# A nanobody against a Nocardia arthritidis carrier domain-containing protein

The target, a carrier domain-containing protein from Nocardia arthritidis: MVLMNTENVSAESIADNLEARVRRIGQIDANEIEFNRSVHLFEMGYLDSMGAVRLIEFIEGTYCLKLSEEQLNDSTFRSINGMARIVANILSQRNVA

The starting nanobody, numbered sequentially like the target: QVQLVESGGGLVQAGGSLRLSCAASGSLGRIILMGWYRQAPGKERELVAAIDLFGKTNYADSVKGRFTISRDNAKNTVYLQMNSLKPEDTAVYYCNFNTARVSGGTIYQYDYWGKGTPVTVSS

Every structure and every effect on binding described here was computed, not measured.

## Design 1: F54Y

F54Y, in CDR2, gave a predicted interface worse than that of the starting design, the first incumbent. The nanobody's F54 had packed against target F42, A52, L72, F77 and R78, with a backbone hydrogen bond to R78. The tyrosine variant could not be placed with confidence. Perhaps this largely nonpolar site had no room or partner for a hydroxyl.

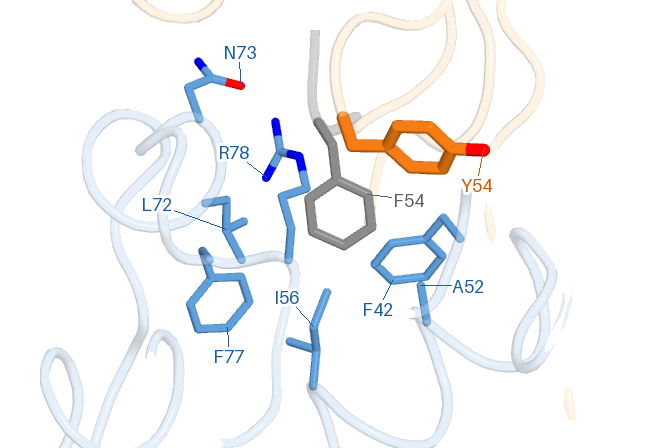
F54Y beside target F42, A52, L72, F77 and R78, with the old side chain gray, the new one orange and target residues blue. Here and below, any dashes link polar atoms that lie close in one sampled model; only those that persist from model to model count as bonds in the text.

## Design 2: V102R

Under V102R, in CDR3, the predicted affinity rose. Valine had simply rested against target E57, whereas arginine formed a salt bridge with it, a plausible source of the gain. The nanobody's R30 also picked up packing on target V53. This design became the incumbent.

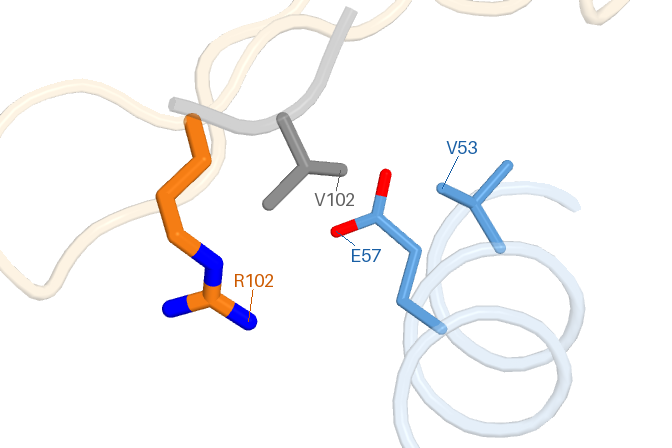
V102R with target V53 and E57.

## Design 3: I31V + I107L + Y108R

The binder bearing I31V + I107L + Y108R was predicted to hold the target better than the incumbent. Position 31, in CDR1, made no consistent contact before or after. In CDR3, leucine 107 covered target M50, V53 and R54 just as isoleucine had, and arginine 108 grazed M50 where tyrosine had made no lasting contact. These small differences neither explained the gain nor singled out one mutation. All three were carried forward.

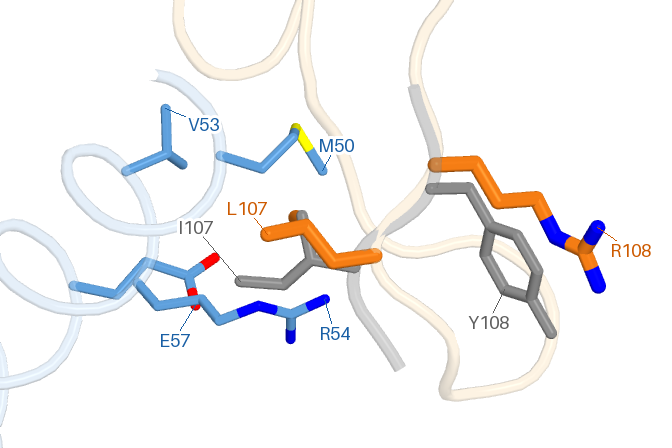
I107L and Y108R with target M50, V53, R54 and E57.

## Design 4: L53F

With L53F, in CDR2, the complex was predicted to be looser than the incumbent's. Leucine had brushed target A52, V53, I56, L72 and N73. Phenylalanine packed on I56, but the neighboring F54 lost target F77, and framework R71 lost its hydrogen bond to target N73. The larger ring may have won its contact by unsettling its surroundings.

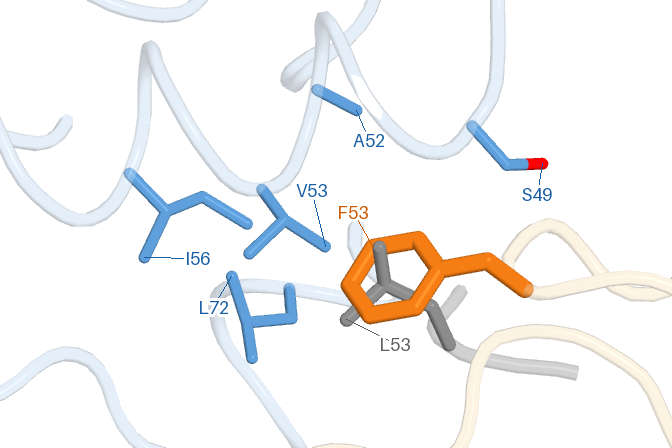
L53F with target S49, A52, V53, I56 and L72.

## Design 5: R30G + L107F + Q109L

R30G + L107F + Q109L greatly impaired predicted binding. In the incumbent, CDR1's R30 formed a salt bridge with target E60, while in CDR3, L107 lay on target M50, V53 and R54, and Q109 on M50. No reliable binding pose emerged. Glycine necessarily gave up the salt bridge, but either CDR3 mutation could also have done harm.

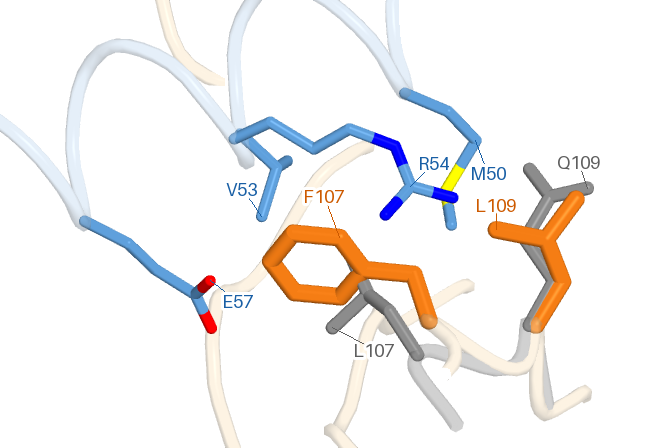
L107F and Q109L laid onto the earlier design's pose, with target M50, V53, R54 and E57.

## Design 6: G55V

The predicted affinity of the G55V variant came out behind the incumbent's. This CDR2 glycine had made a backbone hydrogen bond to target N73, and valine replaced it with packing on the same residue. Glycine can adopt backbone angles that other residues find costly, which may have been what allowed the bond.

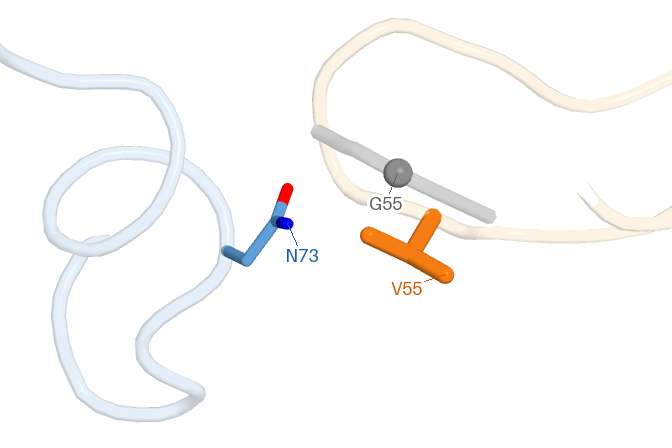
G55V with target N73.

## Design 7: F54M + G55L + R108K

F54M + G55L + R108K gave a predicted interface worse than the incumbent's. Methionine 54 kept target F42 and R78, with a backbone hydrogen bond to the latter, but lacked the ring's contacts with A52 and F77. Leucine 55, like valine, traded the hydrogen bond to target N73 for packing, and lysine 108 lost the light touch on target M50.

The nanobody's I32 also left target V53, and its R71 lost the bond to target N73. A poorer CDR2 fit seemed likely, though no single mutation could be blamed.

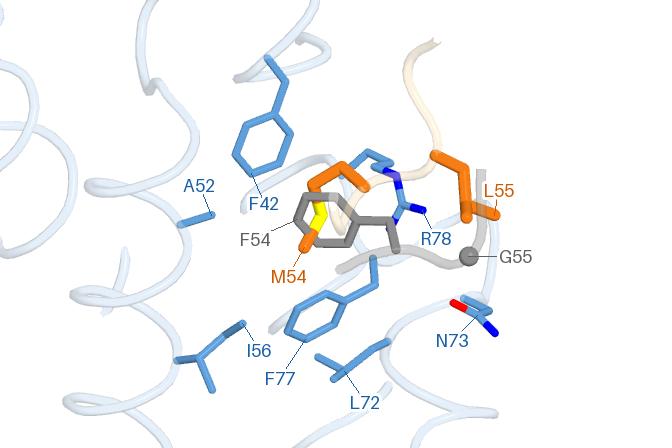
F54M and G55L with target F42, A52, N73, F77 and R78.

## Design 8: I32T

Under I32T, in CDR1, the predicted affinity fell. Isoleucine had packed on target V53, whereas threonine lay against target S49 instead. The smaller, more polar side chain probably left a hydrophobic patch less well covered.

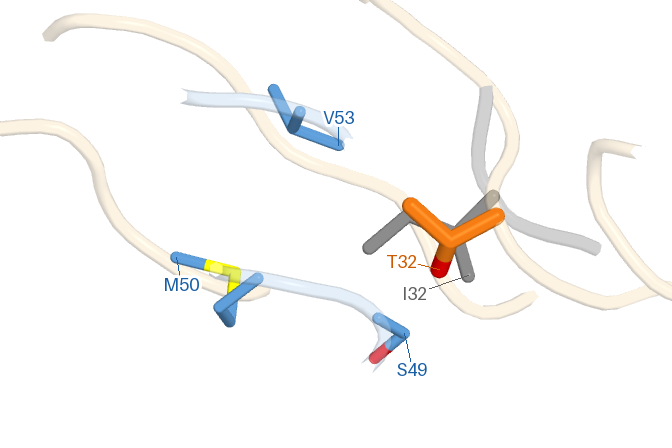
I32T with target S49, M50 and V53.

## Design 9: F54E

The binder bearing F54E was predicted to hold the target far less well than the incumbent. Phenylalanine had sat among target F42, A52, F77 and R78, and with glutamate the model found no convincing arrangement. A carboxylate might in principle pair with R78, but losing the ring and putting charge among nonpolar groups presumably outweighed that.

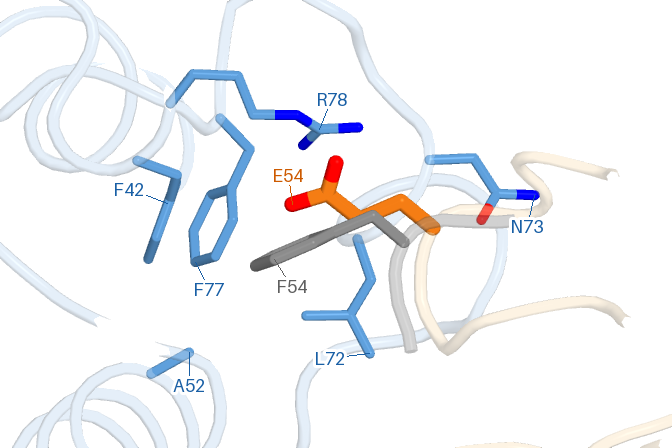
F54E laid onto the earlier design's pose, with target F42, A52, F77 and R78.

## Design 10: F54G + R102Y + Q109L

With F54G + R102Y + Q109L, the predicted complex was much looser than the incumbent's. The mutations removed the ring that met target F42, A52, F77 and R78, the charge that paired with target E57, and the glutamine that lay on target M50. The pose became uncertain. With CDR2 and CDR3 altered together, the damage could not be apportioned.

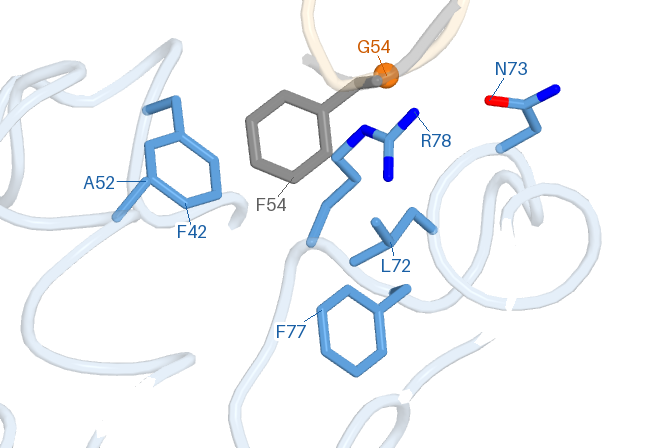
F54G laid onto the earlier design's pose, with target F42, A52, F77 and R78.

## Design 11: G29S

G29S, in CDR1, sharply reduced predicted binding. Neither glycine nor serine made steady contact with the target, and the only loss was the hydrogen bond from framework R71 to target N73. The contacts hardly explained so large a drop. The loop may have needed glycine to position the nearby R30 and I32.

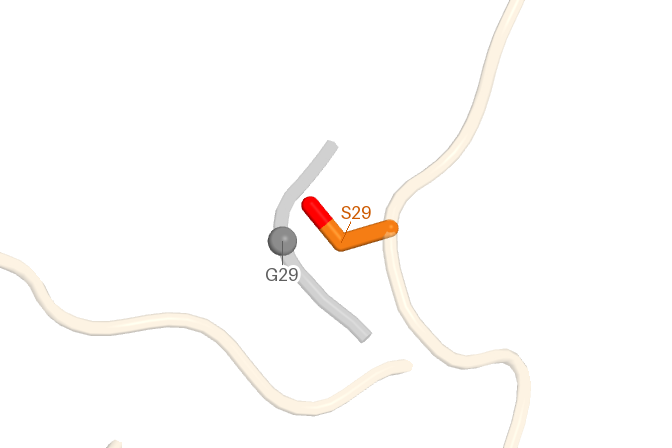
G29S, with no target residue close enough to be drawn.

## Design 12: L53F + A100P + L107R

The predicted affinity of L53F + A100P + L107R came out far behind the incumbent's. The lightly engaged L53 took a substitution that had already been unfavorable alone. In CDR3, A100 had packed on target M50 and V53, and L107 on those two and R54. No trustworthy pose was found. Proline may have distorted the loop, and arginine would have brought like charge toward target R54, but neither was tested separately.

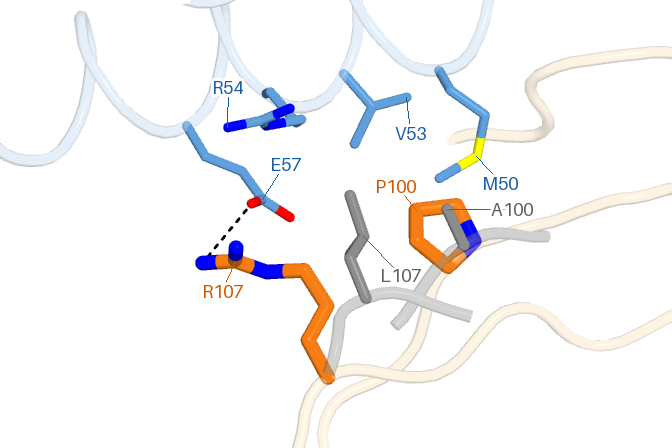
L107R and A100P with target M50, V53, R54 and E57.

## Design 13: M34V

M34V, in CDR1, gave a predicted interface better than the incumbent's. Neither side chain had a steady target contact. The nanobody's R30 gained packing on target I56, while its R71 lost the hydrogen bond to target N73, so that bond was evidently dispensable. Position 34 usually points into a nanobody's core, and valine may have acted indirectly by reseating the loop. This design became the incumbent.

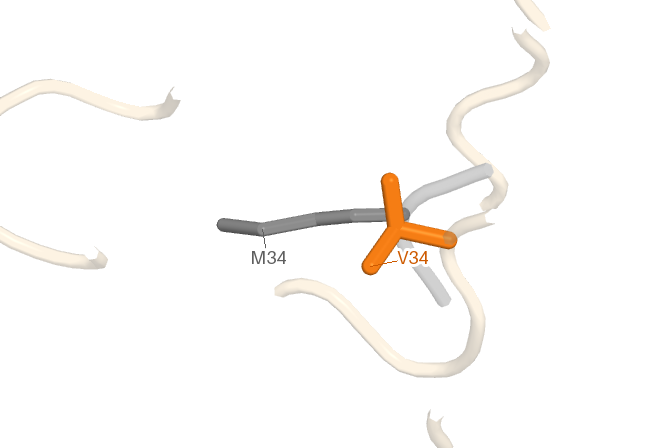
M34V, with no target residue near enough to be shown.

## Design 14: F54Y

Under F54Y, now on the new incumbent, the predicted affinity dropped steeply. Phenylalanine had packed on target F42, A52, F77 and R78 and made the backbone hydrogen bond to R78. Tyrosine again left the pose unresolved. The same direction in two backgrounds suggested that being aromatic was not enough here.

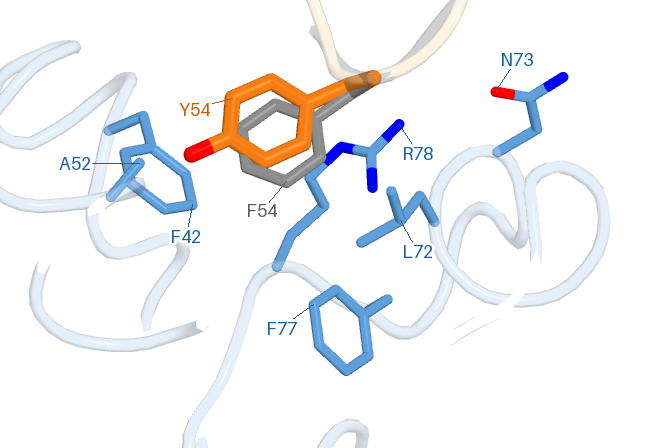
F54Y laid onto the earlier design's pose, with target F42, A52, F77 and R78.

## Design 15: L53F

The binder bearing L53F was predicted to hold the target far less well than the current incumbent. Leucine had packed only on target I56, while phenylalanine reached S49, A52 and V53 too. Elsewhere, L107 gained contact with target E57.

However, the nanobody's F54 lost target F77 and its backbone bond to R78, I32 lost target V53, and R30 came near the like-charged target K66. As in design 4, bulk at position 53 seemed to displace more useful contacts.

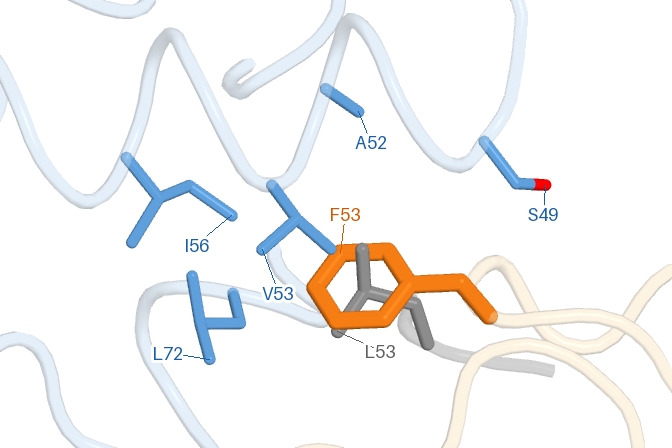
L53F with target S49, A52, V53, I56 and L72.

## Design 16: F54P

With F54P, the complex was predicted to be much looser than the incumbent's, and no dependable pose was obtained. Proline's small ring was unlikely to span target F42, A52, F77 and R78 as phenylalanine had. It also restricts the backbone and lacks an amide hydrogen, either of which could have disturbed the bond to R78.

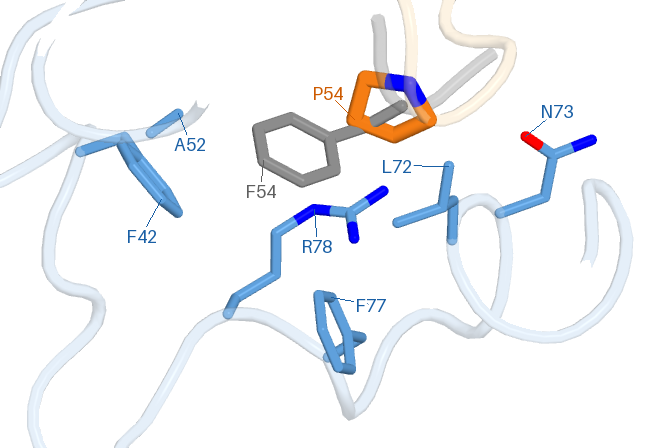
F54P laid onto the earlier design's pose, with target F42, A52, F77 and R78.

## Design 17: R30T + F54I + A100P

R30T + F54I + A100P severely impaired predicted binding. R30 had packed on target I56 and paired with E60, F54 had occupied the site by target F42 and F77, and A100 had lain on target M50 and V53. The variant could not be positioned reliably. Threonine removed a charge, isoleucine a flat ring and proline some backbone freedom, and any of these could have mattered.

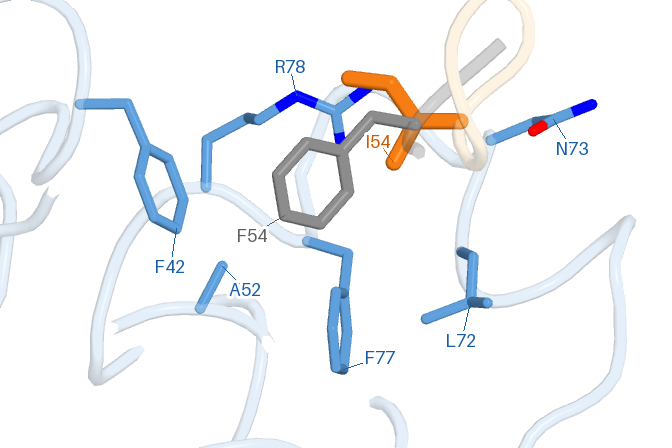
F54I laid onto the earlier design's pose, with target F42, A52, F77 and R78.

## Design 18: R108Y

The predicted affinity of the R108Y variant came out about even with the incumbent's. Both side chains merely skimmed target M50, and the nanobody's R30 added packing on target V53. This reversion suggested that the gain in design 3 owed more to I31V, I107L or both, although the background now differed. The incumbent kept its arginine.

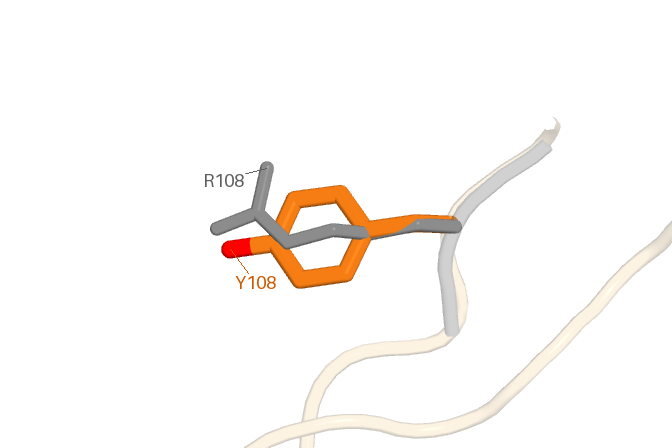
R108Y, with no target residue close enough to be drawn.

## Design 19: R30F + G55H + L107Q

R30F + G55H + L107Q gave a predicted interface far worse than the incumbent's, with no well-defined pose. Phenylalanine could not reproduce R30's salt bridge with target E60. Histidine replaced the glycine that bonded to target N73, and glutamine put a polar group where leucine had covered target M50, V53 and R54. Each was a plausible liability, but their effects were not separable.

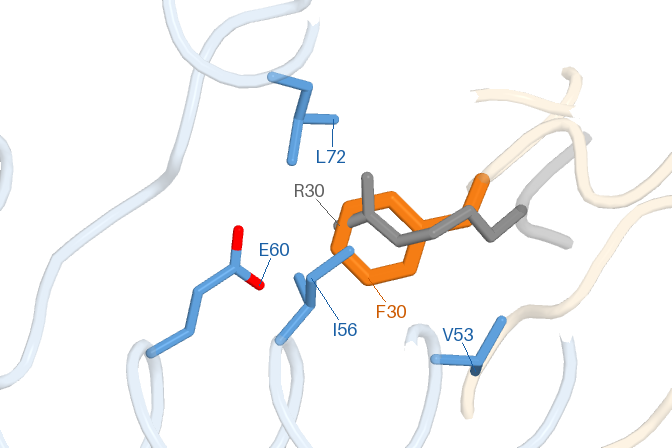
R30F with target V53, I56, E60 and L72.

## What this target wants from a binder

The best was design 13, carrying I31V + M34V + V102R + I107L + Y108R. It was predicted to bind far better than the starting nanobody, with moderate confidence in the modelled interface.

Its sequence: QVQLVESGGGLVQAGGSLRLSCAASGSLGRVILVGWYRQAPGKERELVAAIDLFGKTNYADSVKGRFTISRDNAKNTVYLQMNSLKPEDTAVYYCNFNTARRSGGTLRQYDYWGKGTPVTVSS

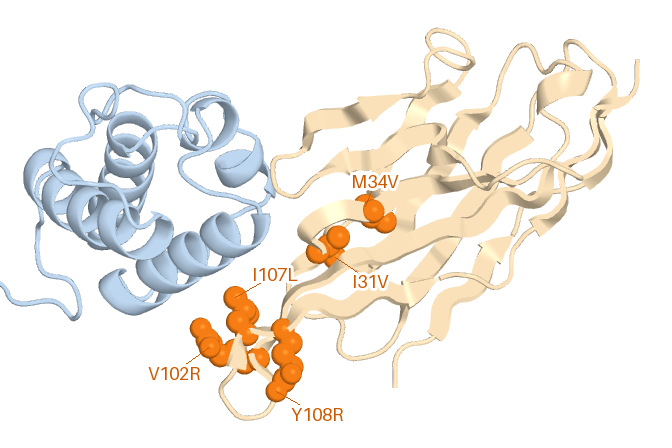
The final complex, target pale blue and binder pale orange, with side chains that differ from the start as orange spheres.

The predictions favor phenylalanine at binder position 54, against target F42, A52, F77 and R78. They favor flanking it with leucine at 53, on target I56, and glycine at 55, whose backbone bonds to target N73. Over the hydrophobic patch at target M50 and V53, they favor the aliphatic I32, A100 and L107, with Q109 alongside.

For the target's acidic residues, they favor arginine: R102 pairs with E57, despite lying near target R54, and R30 with E60. Framework R71 and N73 both meet target E69. The cases for R30, A100, L107 and Q109 rest on contacts and combined mutations, and the framework pair was never varied. Away from direct contact, the predictions favor G29 and V34, while position 108 accepts arginine or tyrosine.

They argue against tyrosine, glutamate or proline at 54, an aromatic ring at 53, added bulk at 29 or 55, and a small polar residue at 32.